Q: Which surface of the target does this 68-residue minibinder cover? The target is the small subunit of nitrite reductase (NADH) from Geodermatophilaceae, or possibly one domain of it.

Target sequence: MSAPHLEAAAPTTPGTALGSPATDVAVPGTAPAPAARAHVVGRAEDVPAGEGRAFVAGGVQVAVFRLRDGSLHATQAACPHAGGPLADGQTDPDVLVCPLHLYGFRWSDGTSTGGVGRLTLYPVRETDGLLVVEV

Starting binder: QPHDPLLAFREALARIERLAESREEAHRLVNRYKRLYQRIKGDPSYGFSEEQVDRMLRMADEFLERNQ

Computed backbone of the complex, before any changes:
């Protein structure tokens, strides 16, 4: 069986979503940057609590982590410092630690604990047992 | 500020000991570090001396022996 289509579905739950018009702001004289797209990258069960796994989202290598409080985080897969394998990194509630040189990166904003660059974070959610990452 | 990778690794091992929910999980995480450091040993482009890598591997082995 083929996977379902890749587009994220809008919520349809009762209780009325706060419907606001979505407007993109474009700078005159330049084309807007391409909008991020939702990609189903795998199953939620592929990422055990306290662990991270690497996936491909729209041609971009990403790492998805599940923290012990159940929250999900998605990042670039290669450490911005020197390319270490972030999916193998140790986590706690506040930081991801790259296993190569052991710099930490804050989940809150991607800033490093040692000033070695900034980790790119991507939106991630679980929908119907699937992981959806926007890149 | 200079980053001391041996101190950072000692702290990473302590974090594993504090946060892992089982011995099996702790061993899995530490062996993941070992495989990485074994793979880069002998390649100075990663910014470690061979002596530093050997010391990190020894620290990992001591952790595993202590936590069997």

A: It covers a patch of strands and loops, with a largely nonpolar stretch at P85, P99, L100 and L102, polar Q90 and H101, and charged E51, R53, R68, D88 and D92. The binder meets it with two helices and their flanking loops. All structures and effects on binding here are computed predictions, not laboratory measurements.

Q: Each step is compared with the reference, the best design so far. Is the binder likely to gain or lose affinity with F9Y and L36K?

A: Likely to lose a great deal. In the reference, F9 in helix 1 rests against target L102, and L36 in helix 2 against target P85, P99 and L100. The variant has no reliable placement. A charged lysine seems ill suited to that nonpolar patch, but the added hydroxyl at 9 could also contribute.

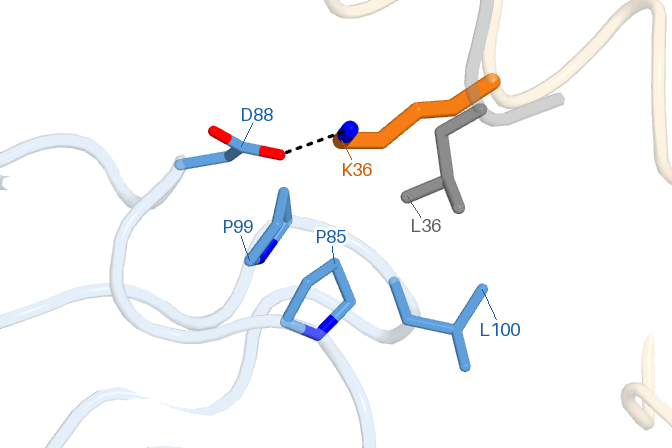
L36K beside target P85, D88, P99 and L100, with the old side chain gray, the new one orange and target residues blue. Only one of the repeated predictions is pictured each time, with dashes for its possible hydrogen bonds; a bond that most other predictions lack is treated as absent in the text.

Q: I only have budget for variants that improve binding. Does Y33R qualify?

A: It doesn't; predicted binding falls sharply. Y33, in helix 2, hydrogen-bonds to target Q90 while lying against P99 and L102. Arginine keeps P99 and bonds to the D88 backbone, but gives up Q90 and L102. Binder A12 picks up L102, apparently a poor substitute for a ring that serves polar and nonpolar neighbors together.

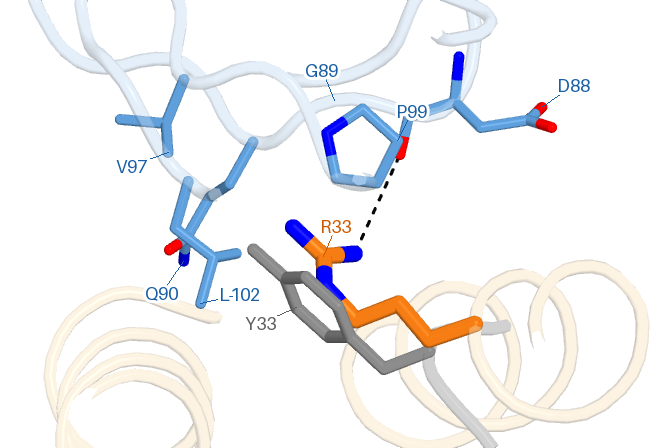
Y33R with target D88, G89, Q90, V97, P99 and L102.

Q: Do R32E and Y37F cost us anything in binding?

A: Yes, the predicted loss is large. Both sit in helix 2, where R32 forms a salt bridge with target E51 and touches D88, and Y37 hydrogen-bonds to the target's P99 backbone. The variant cannot be placed with confidence. Glutamate would face acidic neighbors and phenylalanine lacks the bonding hydroxyl, so either could be responsible.

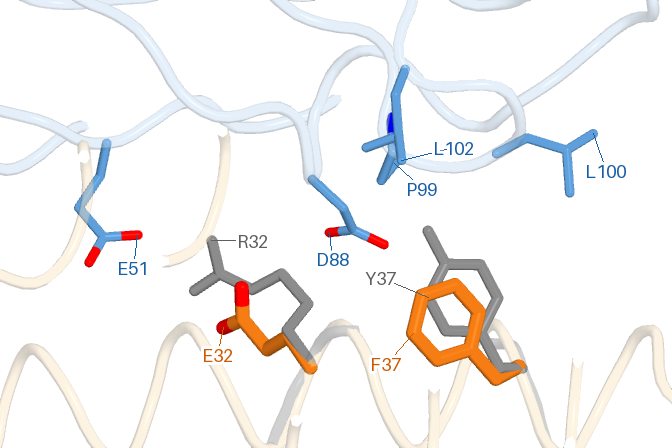
R32E and Y37F laid onto the earlier design's pose, with target E51, D88, P99, L100 and L102.

Q: Do Q1P and L29Q improve binding, or are they a liability?

A: They improve predicted binding, and this variant becomes the reference. Position 1, at the binder's tip, makes no lasting target contact either way. L29 in helix 2 had none either, while Q29 just grazes target Q90. Glutamine may suit those polar surroundings, but so faint a contact hardly explains the gain, and neither change can be credited alone.

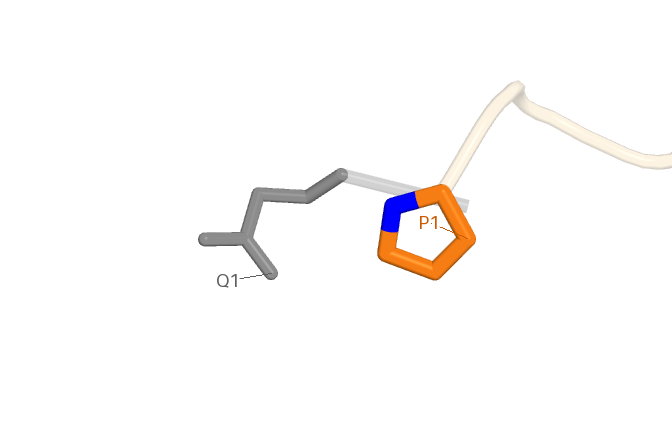
Q1P, with no target residue close enough to be drawn.

Q: Would you classify binding with F48Y as increased, decreased or unchanged?

A: Essentially unchanged in the prediction, so the reference stays. F48, in the loop after helix 2, leans on target L100 and H101. Tyrosine keeps H101 and hydrogen-bonds to the L100 backbone. Meanwhile binder H3 releases target H101 and Y103, and binder P1 and P2 take up those partners. The exchanges may cancel.

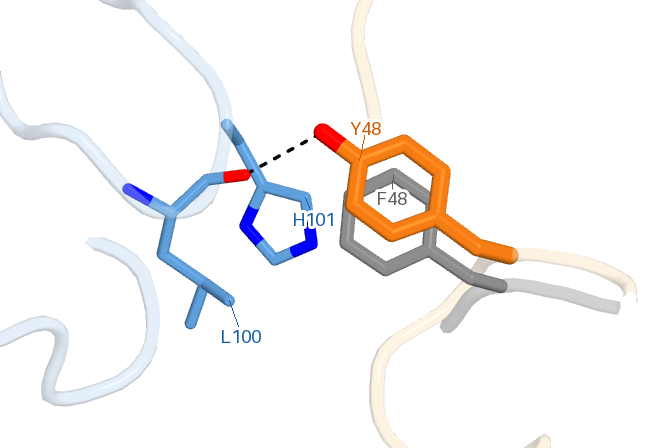
F48Y with target L100 and H101.

Q: Is R32N likely to gain or lose affinity?

A: Likely to lose it. In the current reference, R32 lies against target D88, which the shorter asparagine only brushes. Arginine's reach and positive charge probably both suit this acidic spot.

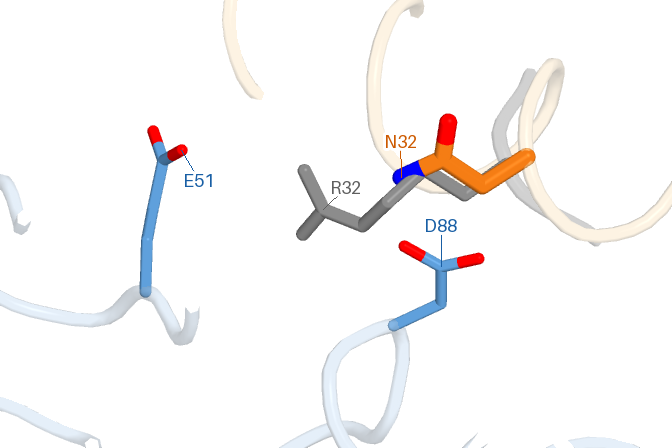
R32N with target E51 and D88.

Q: Does L36Y earn a place in my budget?

A: It doesn't; expected binding drops steeply. Tyrosine keeps target P85 and L100 but loses P99. Binder R15 gains contact with target Q90, while the salt bridge from binder R28 to target E51 disappears. The larger ring may fit poorly where leucine nestles, disturbing helix 2.

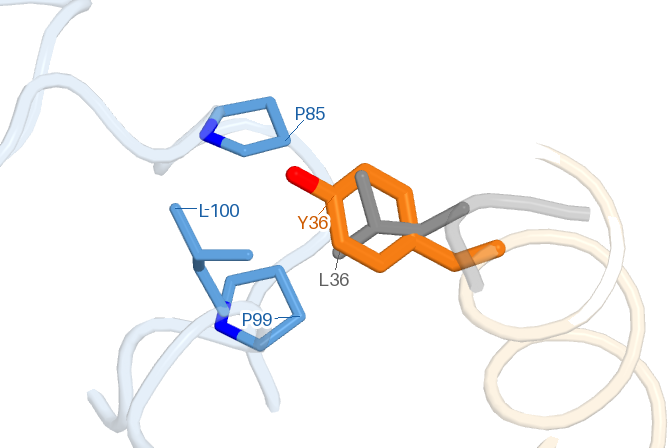
L36Y with target P85, P99 and L100.

Q: Is there a binding cost to R15L with G47K?

A: Yes, a heavy one is predicted. R15 in helix 1 forms a salt bridge with target D92, whereas leucine makes no sustained contact. Loop residue G47 had no partner; lysine reaches target A82 and hydrogen-bonds with H81 and H101. Binder E21 also stops resting against target R68. The lost charge pair is a plausible cause, though replacing a flexible glycine might strain the loop too.

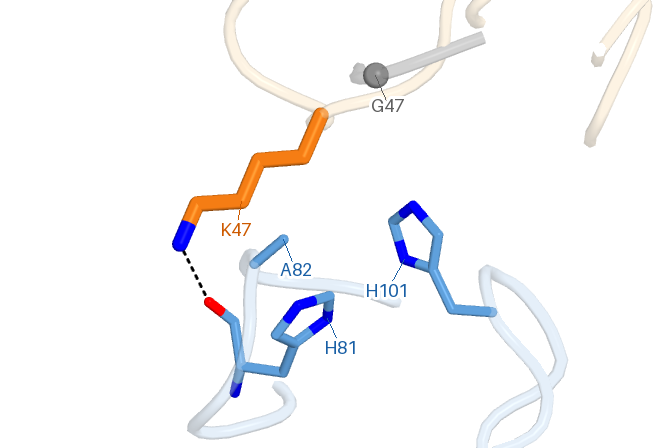
G47K with target H81, A82 and H101.

Q: Are I16K and R39H an improvement or a liability?

A: A predicted liability. Lysine at 16, in helix 1, touches target Q90 as isoleucine did, while histidine at 39, in helix 2, loses arginine's faint contact with target P85. Binder Q29 gains a hydrogen bond to the target's D88 backbone, but binder Y33 no longer sits snugly against Q90 and L102. That loosening may matter, whichever change causes it.

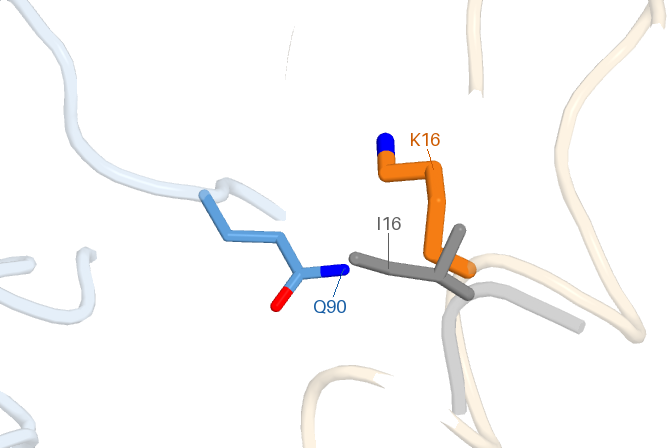
I16K with target Q90.

Q: How would you classify binding with I16V and R32H?

A: Greatly decreased, by prediction. The smaller valine scarcely reaches target Q90, and histidine at 32 loses target D88, although binder R15 gains contact with Q90. This fits the earlier cost of shortening R32, but valine may share the blame.

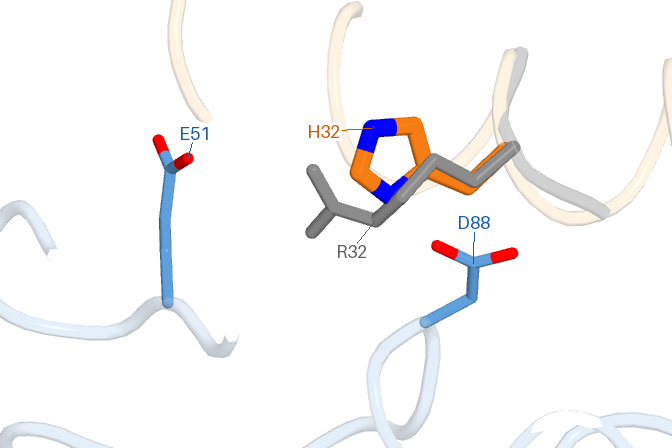
R32H with target E51 and D88.

Q: Are A8L and F48Y likely to gain or lose affinity?

A: Likely neither; affinity probably holds, and the reference stays. Leucine at 8, in helix 1, meets target L102 just as alanine did. Y48 touches target L100 and H101 and bonds to the L100 backbone, while binder P2 replaces H3 against H101 and Y103. Since F48Y alone is neutral, extra bulk at 8 seems tolerated without helping.

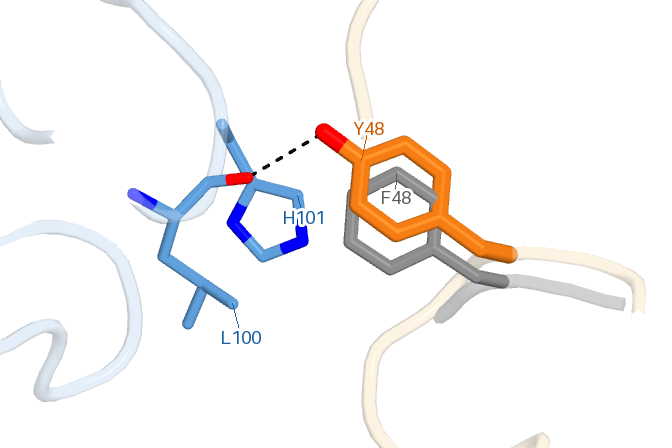
F48Y with target L100 and H101.

Q: Does E21I with L36F qualify for my budget?

A: It doesn't; modelled binding goes far down. E21, in the loop between the helices, forms a salt bridge with target R68, and isoleucine loses touch altogether. F36 keeps leucine's partners, but the binder shifts. Its Q29 and R32 find hydrogen bonds to target Q90 and G89, while its I16 leaves Q90, Y33 loses its bond to Q90, and R28 parts from E51. Crowding at 36 would echo L36Y, though the lost charge at 21 could also count.

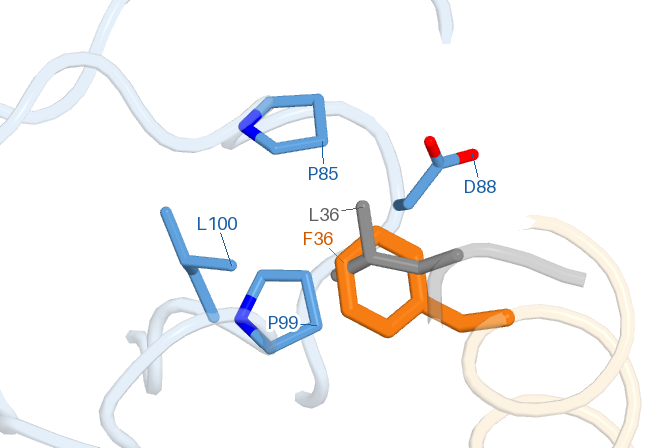
L36F with target P85, D88, P99 and L100.

Q: Do R32H and F48A cost us any binding?

A: Yes, a great deal is predicted to go. No dependable arrangement emerges, so new contacts cannot be read. The changes remove the arginine beside target D88 and the ring against L100 and H101, and their shares cannot be separated.

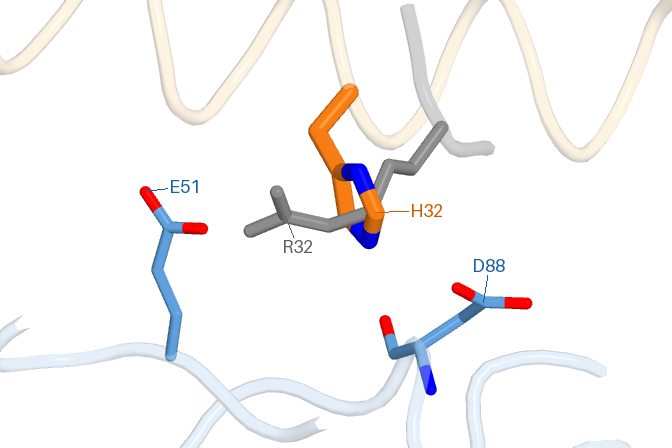
R32H with target E51 and D88.

Q: Does I16L improve binding, or is it a liability?

A: It improves predicted binding and becomes the reference. Isoleucine rested against target Q90, while leucine only skims Q90 and R68. Binder L19 now touches target D92 and hydrogen-bonds through its backbone to R68, and binder Q29 bonds to the D88 backbone. Binder E21 loses its salt bridge to R68, and Y33 eases away from Q90. Leucine, branching farther from the backbone, may let its neighbors settle better.

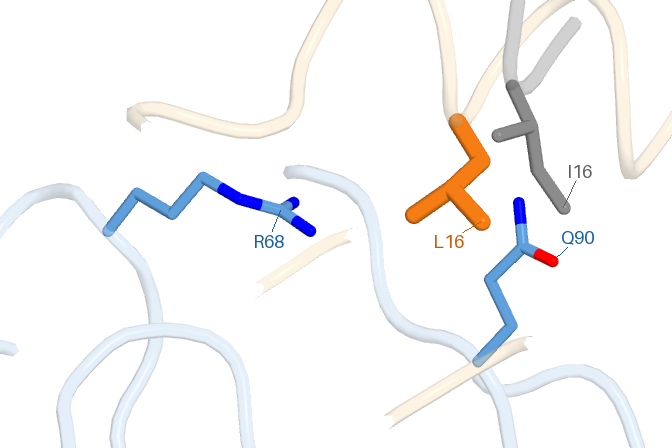
I16L with target R68 and Q90.

Q: Is binding increased, decreased or unchanged by E25S?

A: About unchanged in the prediction, so the reference stays. E25 in helix 2 forms a salt bridge with target R68 that serine cannot make, and binder L19 also loses target D92. That charge pair seems dispensable, perhaps because water competes for it.

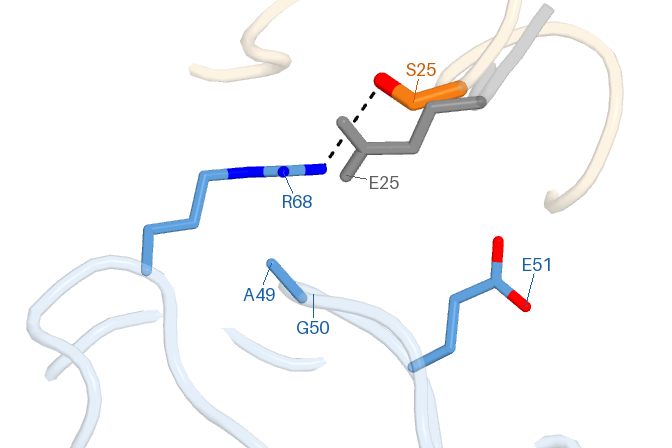
E25S with target A49, G50, E51 and R68.

Q: On this reference, is F48Y likely to gain or lose affinity?

A: Likely neither; affinity probably holds, and the change is not kept. Tyrosine retains target L100 and H101 and adds its bond to the L100 backbone, while binder Y33 regains close contact with target Q90. The new bond may merely repay the cost of taking a hydroxyl out of water.

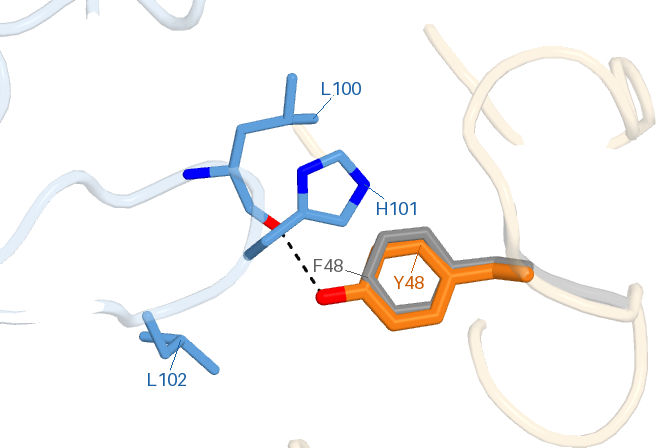
F48Y with target L100, H101 and L102.

Q: Which design is best overall?

A: The one carrying Q1P, I16L and L29Q. It is predicted to bind far better than the start, with a confidently modelled interface.

Final binder: PPHDPLLAFREALARLERLAESREEAHRQVNRYKRLYQRIKGDPSYGFSEEQVDRMLRMADEFLERNQ

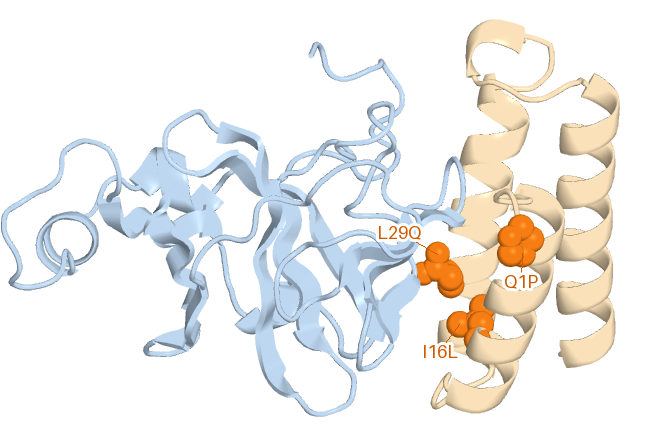
The whole final complex, with the target pale blue, the binder pale orange and side chains that differ from the start as orange spheres.

Q: What does this target want from a binder?

A: The predictions favor covering the target's P85, P99, L100 and L102 with binder L36, Y33 and a ring at 48, either phenylalanine or tyrosine. Y33 also bonds to target Q90. Binder F9 against L102 and Y37 bonded to the P99 backbone complete the patch, though neither is tested alone.

Around it, they favor arginine at binder 32 beside target E51 and D88, and leucine over isoleucine at 16. Less certainly, they support binder R15 and R28 facing target D92 and E51, and Q29 near D88 and Q90. Positions 8 and 25 appear forgiving.

They argue against arginine at 33, shorter or acidic side chains at 32, and large rings or charge at 36, though only Y33R, R32N and L36Y isolate those effects. An extra hydrogen bond alone need not raise predicted affinity.